A tryptophan lies at the heart of this site, on a helix with arginine and lysine to one side and leucines and valines to the other. The target is a bacteriocin immunity protein from Lactobacillaceae.

Target sequence: MSIFKKNKKEELLKFKEEHPNLNDAEKNLILDTVKRINELKTSQDKEILAIIHSLRNLSIYGQLSKDGRILLKKLQRDQWLWGLLNSVVLHDGS

The starting design is a 94-residue minibinder that meets it with two helices.

Starting sequence: SEKERLESERAQLRAMYSIAEKAYKKVSAKANETAKKIARMVAAAGPGDEEKLKKIRQTTNYRTLLQDDLAMISKVMGELRILIRITEEAIAKA

The predicted pose of the binder on its target:
Amino acid sequence: MSIFKKNKKEELLKFKEEHPNLNDAEKNLILDTVKRINELKTSQDKEILAIIHSLRNLSIYGQLSKDGRILLKKLQRDQWLWGLLNSVVLHDGS
Amino acid sequence: SEKERLESERAQLRAMYSIAEKAYKKVSAKANETAKKIARMVAAAGPGDEEKLKKIRQTTNYRTLLQDDLAMISKVMGELRILIRITEEAIAKA
Repeated sequence: MSIFKKNKKEELLKFKEEHPNLNDAEKNLILDTVKRINELKTSQDKEILAIIHSLRNLSIYGQLSKDGRILLKKLQRDQWLWGLLNSVVLHDGS
Repeated sequence: SEKERLESERAQLRAMYSIAEKAYKKVSAKANETAKKIARMVAAAGPGDEEKLKKIRQTTNYRTLLQDDLAMISKVMGELRILIRITEEAIAKA
């Protein structure tokens, strides 16, 4: 279970490397998120929620690229699955 | 025992499904609210009202995000249903 959380910084950087058609706003969001995770001022979970919200805002304003949408969907699914596991396995429900 | 392990796994899967179903209902209600909001904004828009048209476009983009959320939750629920069925069949054979 903890494996999902340890890999998020590397996953973002890999996604950026593999998707050169990301626009500048999306690339900057990834790099800023990685920088903040490296600075250890906030948890990785909070930073992933923050980039999800930022990508959703880009979508609302019509500024999310095709590859940015792929990233958003992946991050949201991963975060959602983690939340389900935590709600049932780690905390035993509500 | 094997049967007891399988029954515990079934309970966990059912709990995850219940959480996903509640989330689906909440997002679906929000999507319906947003569709009604768009309809009201369209009805109130005058010819050439560029600010209203921009807001309609942004709200429509938001509704698309909500539909993507529903599709993701529905896919997870489908995967959980398959796992629950497999587990129930294993319990019947144990």

Every structure and binding effect described here is computed, and nothing has been measured. All edits are in the binder, and each mutant is built from and compared with the incumbent, the best design so far.

## Mutant 1

What does A23L/N61D do? In the binder's first helix, Ala23 grazes target Trp80; in its second, Asn61 rests on target Ile60 and hydrogen-bonds to its backbone.

Predicted affinity falls sharply. The mutant cannot be placed reliably on the target, so its contacts are unknown. Aspartate lacks asparagine's hydrogen-bond donor, a plausible cause, though the leucine may contribute.

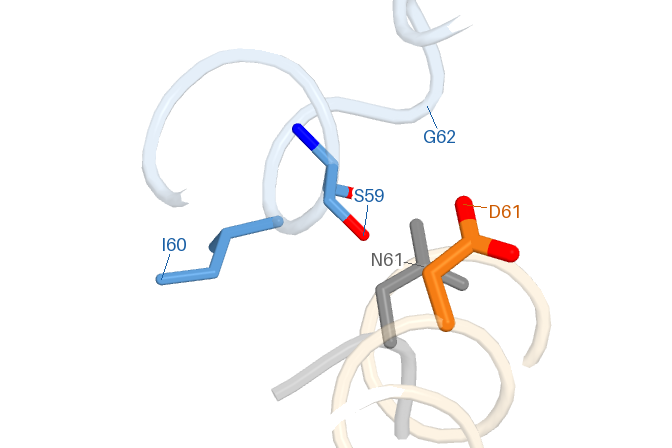
N61D beside target Ser59, Ile60 and Gly62, with the old side chain gray, the new one orange and target residues blue. Only one of the repeated predictions is pictured each time, with dashes for its possible hydrogen bonds; only those that persist from model to model count as bonds in the text.

## Mutant 2

How does Q12V/N61T fare? Binder Gln12, in the first helix, touches target Val88, while Asn61 bonds to the backbone of target Ile60.

It scores far below the incumbent. Val12 still meets target Val88, and Thr61 lies against target Ser59 and Ile60 without the hydrogen bond. Threonine may be too short to replace the amide.

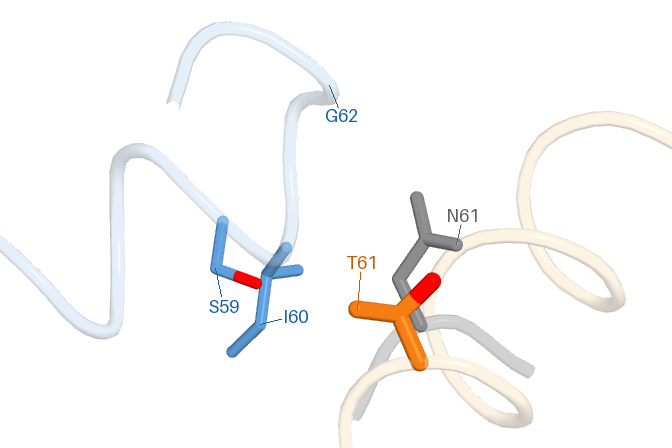
N61T with target Ser59, Ile60 and Gly62.

## Mutant 3

What comes of V76F/L80F, both in the second helix? Binder Val76 sits against target Trp80 and Leu81, and binder Leu80 has no lasting contact.

Predicted binding is stronger, and this mutant becomes the incumbent. Phe76 spans target Arg77, Trp80 and Leu81, while Phe80 reaches target Leu84. The rings probably cover more hydrophobic surface, outweighing binder Lys75's new proximity to the like-charged target Arg77, but neither can be credited alone.

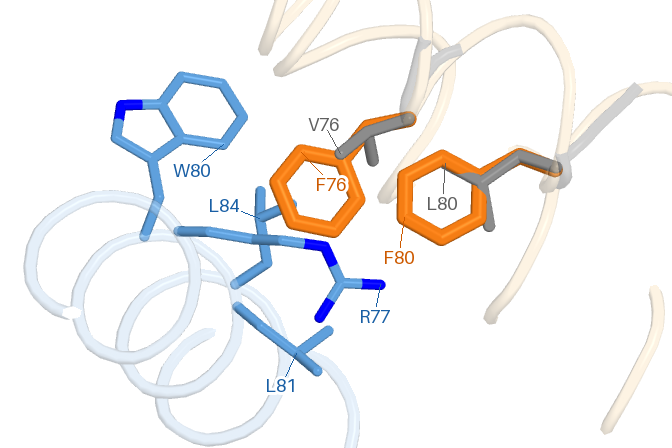
V76F/L80F with target Arg77, Trp80, Leu81 and Leu84.

## Mutant 4

Where does Q12H/Y62W land? Binder Gln12 now touches target Val88 and Val89, and Tyr62 leans on target Ile60.

It comes out behind in the prediction. His12 keeps target Val88, loses Val89 and hydrogen-bonds to Asp92, while binder Trp62 stays on target Ile60. The new bond may gain little in competition with water, but the contacts leave the cause unclear.

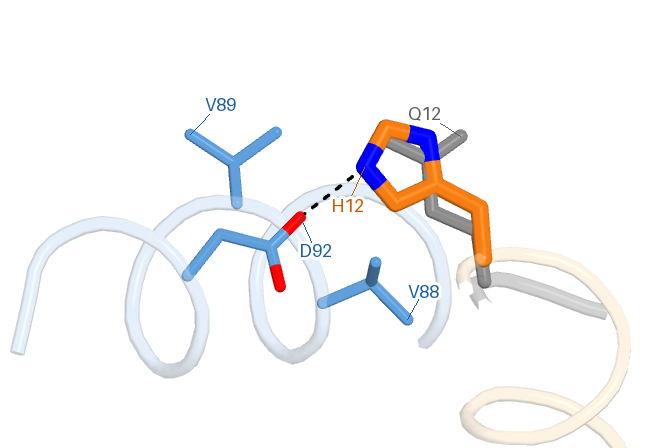
Q12H with target Val88, Val89 and Asp92.

## Mutant 5

What happens with A15F/F76D? Binder Ala15 touches target Val88, and Phe76 covers target Arg77, Trp80 and Leu81.

The pair is expected to hurt badly. Phe15 finds no stable partner, while Asp76 forms a salt bridge with target Arg77 and a hydrogen bond with Trp80. Binder Met16, Ala20 and Asn61 also lose contacts. The new polar bonds may not repay the cost of putting a charge in a hydrophobic patch.

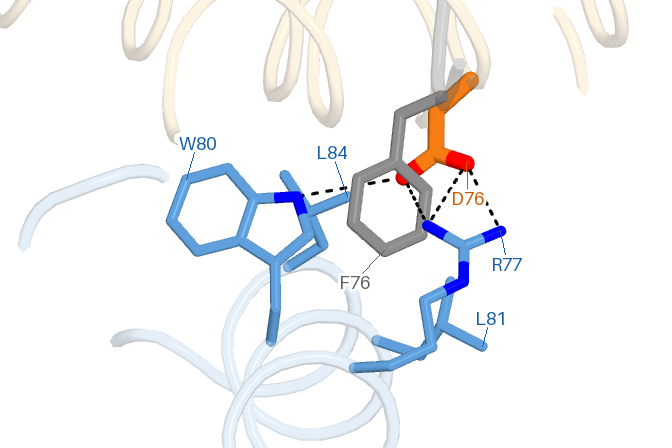
F76D with target Arg77, Trp80, Leu81 and Leu84.

## Mutant 6

How about A23P/Y62N? Binder Ala23 rests on target Trp80, and Tyr62 on target Ile60.

Predicted binding is much weaker. Both new residues keep those partners, but binder Met16 leaves target Leu84 and Ala20 leaves target Trp80. Proline cannot donate a backbone hydrogen bond and probably distorts the first helix.

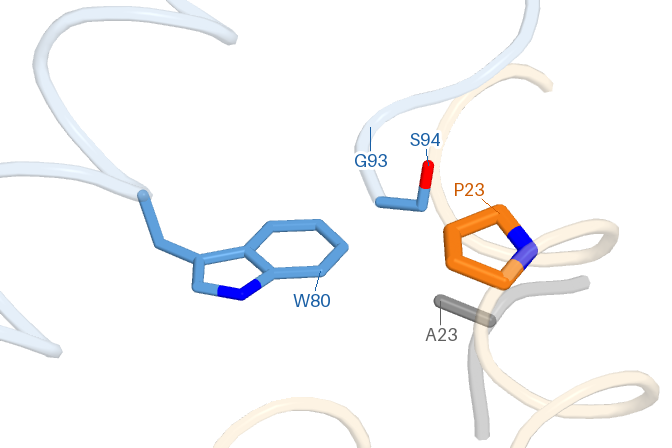
A23P with target Trp80, Gly93 and Ser94.

## Mutant 7

What follows from A23R/F76L? Binder Ala23 and Phe76 both touch target Trp80, and the ring also meets target Arg77 and Leu81.

The prediction is about level, so the incumbent stays. Arg23 lies against target Trp80, while Leu76 only brushes it and Arg77. Binder Phe80 gains target Leu81, and Lys75 is no longer near target Arg77, which may offset the looser packing.

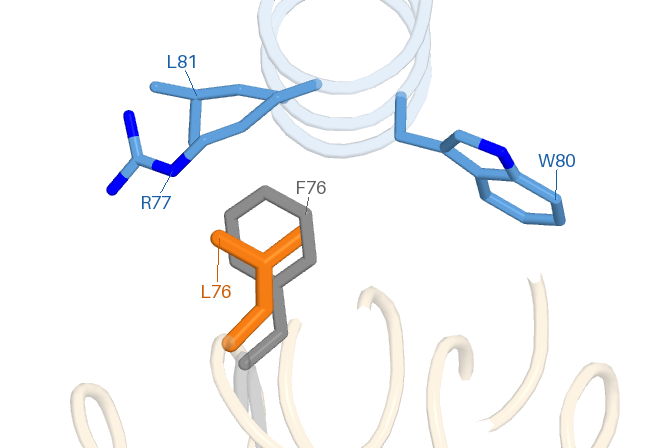
F76L with target Arg77, Trp80 and Leu81.

## Mutant 8

What is the effect of N61D/E79A? Binder Asn61 bonds to the backbone of target Ser59 and Ile60, and Glu79 forms a salt bridge with target Arg77.

The mutant comes out far behind in the prediction, with no dependable placement on the target. Both mutants carrying Asp61 behave this way, which suggests the amide matters, although the edit is not isolated in either.

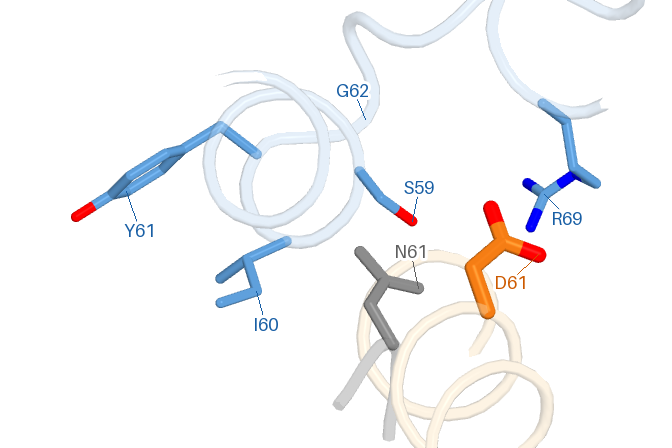
N61D with target Ser59, Ile60, Tyr61, Gly62 and Arg69.

## Mutant 9

How does Q12A/D69H compare? Binder Gln12 touches target Val88 and Val89, and Asp69 pairs with target Arg56.

Predicted affinity falls. Ala12 just grazes target Val88, and His69 skims target Trp80 with no salt bridge. Binder Ala20 and Met72 lose target Trp80 and Gln76, respectively. Either the missing charge pair or the thinner packing could be responsible.

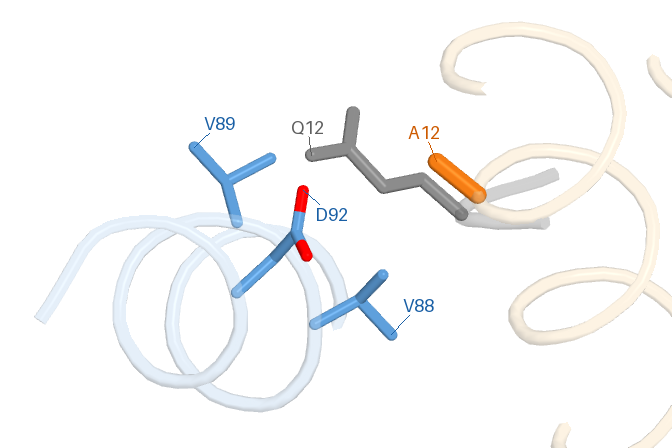
Q12A with target Val88, Val89 and Asp92.

## Mutant 10

What does I19V/F76A bring? Binder Ile19 sits on target Leu84, and Phe76 on target Arg77, Trp80 and Leu81.

This mutant scores below the incumbent. Val19 retains target Leu84, but Ala76 reaches only target Trp80, and binder Gln12 slips off target Val88. The smaller side chains probably bury less hydrophobic surface.

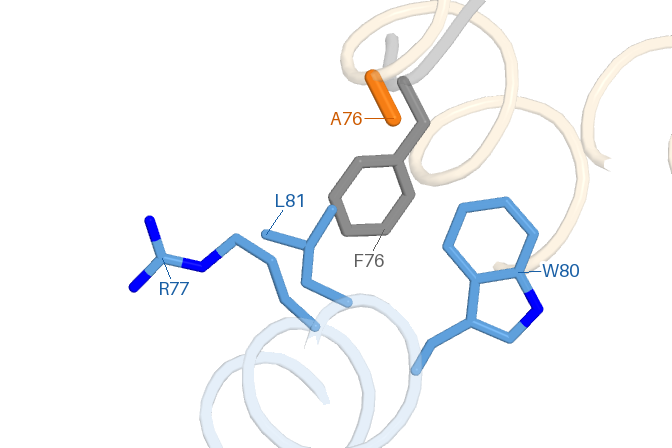
F76A with target Arg77, Trp80 and Leu81.

## Mutant 11

What results from Q12E/L66A? Binder Gln12 meets target Val88 and Val89, while Leu66 lightly touches target Arg56.

Predicted binding is far weaker. Glu12 keeps only target Val88, and Ala66 has no regular partner. Binder Ala20 loses target Trp80, and Gln58 loses target Ile60. A negative charge beside the valines, near target Asp92, may be unfavorable, and the smaller residue at 66 could also matter.

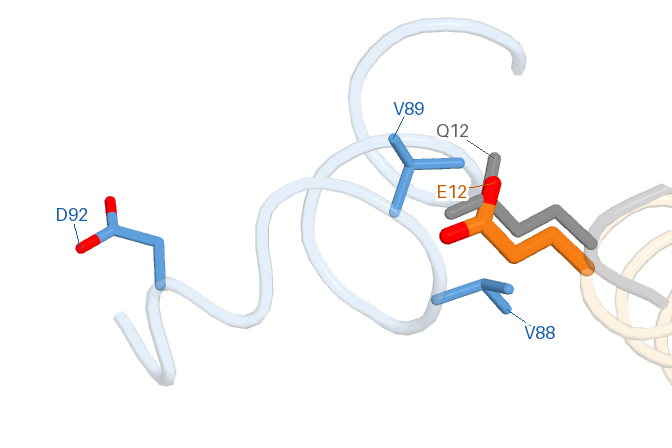
Q12E with target Val88, Val89 and Asp92.

## Mutant 12

How does A15Y/L66Q turn out? Binder Ala15 lies against target Val88, and Leu66 brushes target Arg56.

Predicted affinity is essentially unchanged, and neither edit is kept. Tyr15 touches target Ser87 as well as Val88, while Gln66 makes no lasting contact. Position 15 seems to have room for a ring, with no evident benefit.

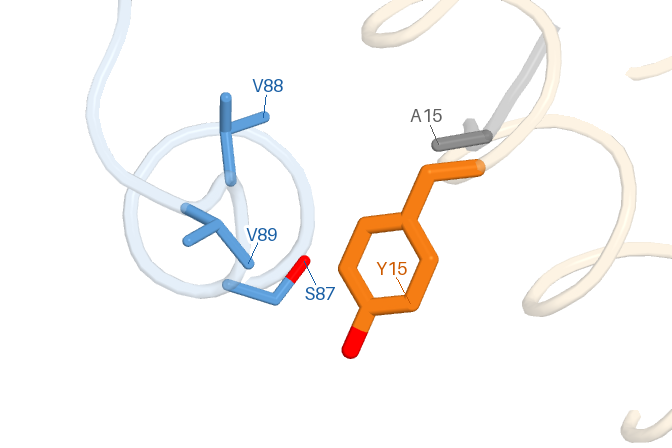
A15Y with target Ser87, Val88 and Val89.

## Mutant 13

What about D68F/I73E? Binder Asp68 forms salt bridges with target Arg69 and Lys73, and Ile73 presses on target Trp80.

These edits are expected to hurt greatly, and no trustworthy bound arrangement emerges. Both plausibly mismatch their surroundings: one removes an acid facing positive charges, and the other sets an acid against a largely nonpolar ring.

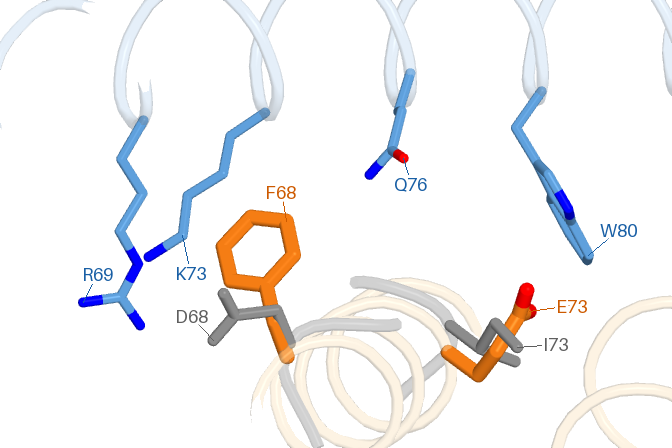
D68F/I73E, laid onto the incumbent's pose, with target Arg69, Lys73, Gln76 and Trp80.

## Mutant 14

Where does N61A/F76W stand? Binder Asn61 bonds to the backbone of target Ser59 and Ile60, and Phe76 contacts target Arg77, Trp80 and Leu81.

Predicted affinity falls steeply. Trp76 keeps the same partners, whereas Ala61 touches target Ile60 without hydrogen bonds, and binder Met16 loses target Leu84. The missing amide is the likelier cause, though the larger ring may contribute.

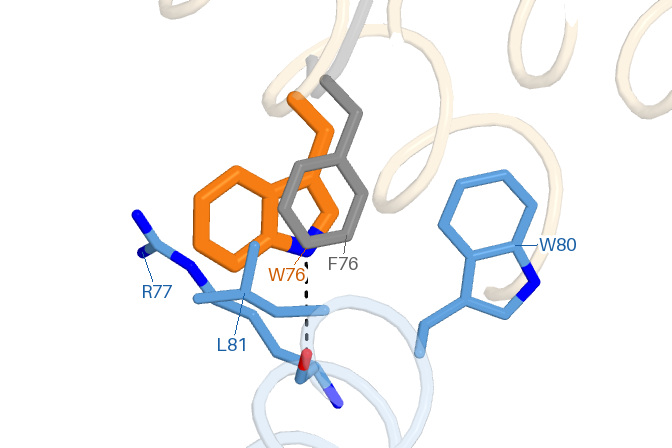
F76W with target Arg77, Trp80 and Leu81.

## Mutant 15

What does L65Q/M72R change? Binder Leu65 nestles among target Arg56, Ser59 and Ile60, and Met72 among target Gln76, Arg77 and Trp80.

The mutant scores far below the incumbent, and its position on the target is too uncertain to read contacts. Two hydrophobic residues in the interface turn polar, and Arg72 may also be repelled by target Arg77.

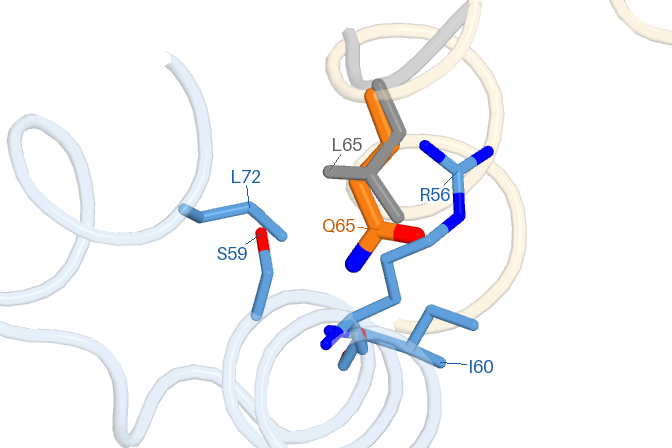
L65Q, laid onto the incumbent's pose, with target Arg56, Ser59, Ile60 and Leu72.

## Mutant 16

How does M16I/M72V perform? Binder Met16 bridges target Leu84 and Val88, and Met72 lies along target Gln76, Arg77 and Trp80.

It comes out far behind in the prediction. Ile16 retains only target Leu84, and Val72 only target Trp80. Binder Phe76 replaces Phe80 against target Leu84. The branched side chains probably lack methionine's reach and flexibility.

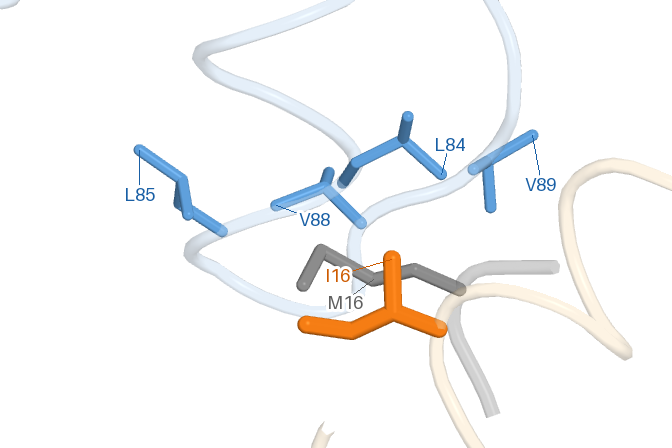
M16I with target Leu84, Leu85, Val88 and Val89.

## Mutant 17

What comes of M72F/F80L? Binder Met72 touches target Gln76, Arg77 and Trp80, and Phe80 rests on target Leu84.

Predicted binding is much weaker. Phe72 misses target Gln76, and Leu80 has no stable contact. Binder Phe76 trades target Arg77 for Leu84, while binder Met16 and Ala20 lose contacts. A rigid ring at 72 may shift the packing, compounding the loss of Phe80.

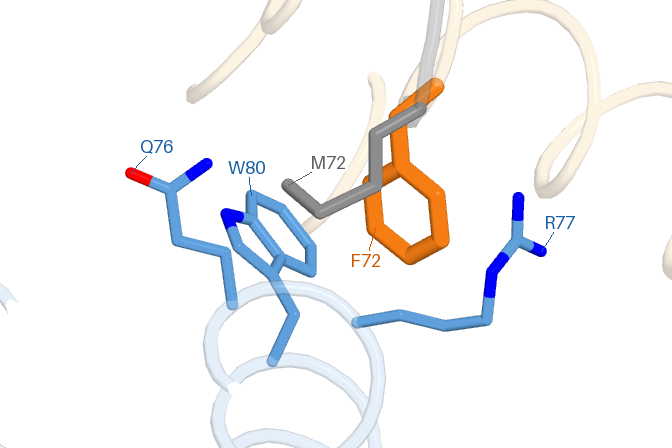
M72F with target Gln76, Arg77 and Trp80.

## Mutant 18

What happens with Y62A/K93L? Binder Tyr62 touches target Ile60, and Lys93, near the chain's end, has no regular target partner.

The mutant roughly ties the incumbent in the prediction and is not carried forward. Ala62 still meets target Ile60, and Leu93 remains unengaged. This suggests the tyrosine ring contributes little.

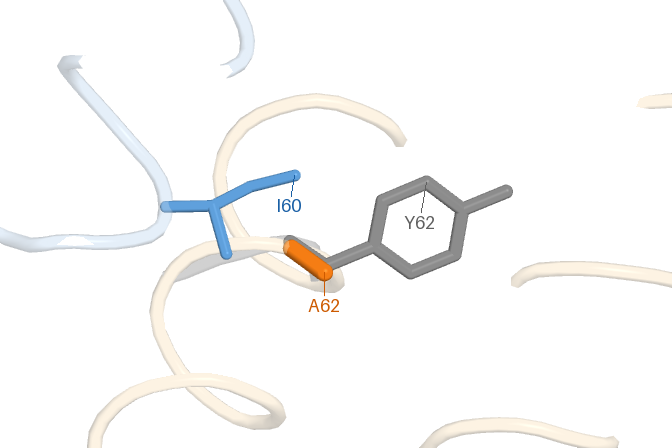
Y62A with target Ile60.

## Mutant 19

How does A23Q/K54L fare? Binder Ala23 rests on target Trp80, and Lys54 makes no lasting target contact.

Predicted affinity rises, and both edits are kept. Gln23 hydrogen-bonds to target Trp80, while Leu54 stays out of the interface. Target Arg77 loses both its salt bridge with binder Glu79 and its like-charged neighbor, binder Lys75, and Met72 leaves target Gln76. The new bond may explain the gain, though an indirect effect of Leu54 is possible.

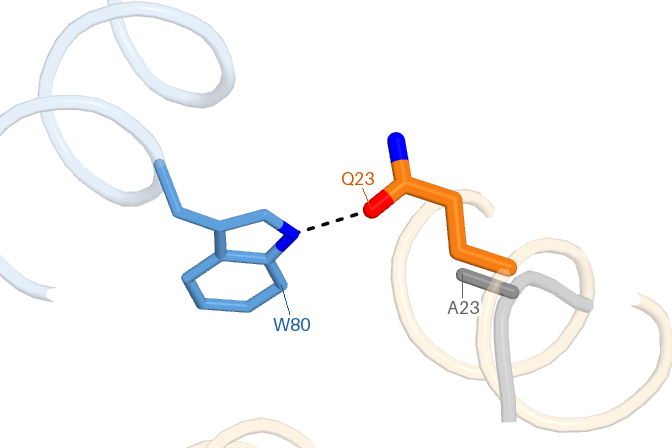
A23Q with target Trp80.

## What the predictions favor

The best design is mutant 19, which carries A23Q/K54L/V76F/L80F and has far stronger predicted binding than the start, with a confidently modelled interface.

Final sequence: SEKERLESERAQLRAMYSIAEKQYKKVSAKANETAKKIARMVAAAGPGDEEKLLKIRQTTNYRTLLQDDLAMISKFMGEFRILIRITEEAIAKA

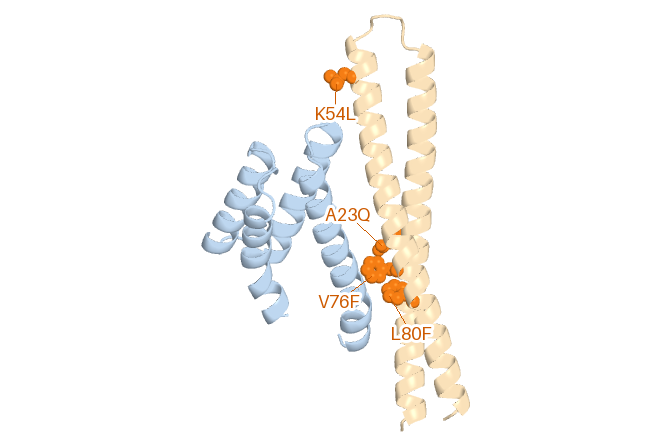
The final complex, with the target pale blue, the binder pale orange and side chains that differ from the start as orange spheres.

The predictions favor a hydrophobic face over target Trp80, Leu81, Leu84 and Val88. The binder supplies phenylalanines at 76 and 80, flexible methionines at 16 and 72, and isoleucines at 19 and 73, with Gln23 offering the tryptophan a hydrogen bond. Around target Ser59 and Ile60, they favor binder Asn61 for its backbone bonds and Leu65 for packing. They also favor keeping binder Gln12 beside target Val88, and the binder's aspartates at 68 and 69 facing target Lys73 and Arg56.

Binder positions 15, 62 and 66 appear more tolerant, each accepting one replacement with little net change. Because edits come in pairs, every single-position preference is an inference. On that basis, the predictions favor designs that avoid replacing Asn61, putting proline at 23, shrinking the hydrophobic contacts, or placing a charge at 12, 72, 73 or 76.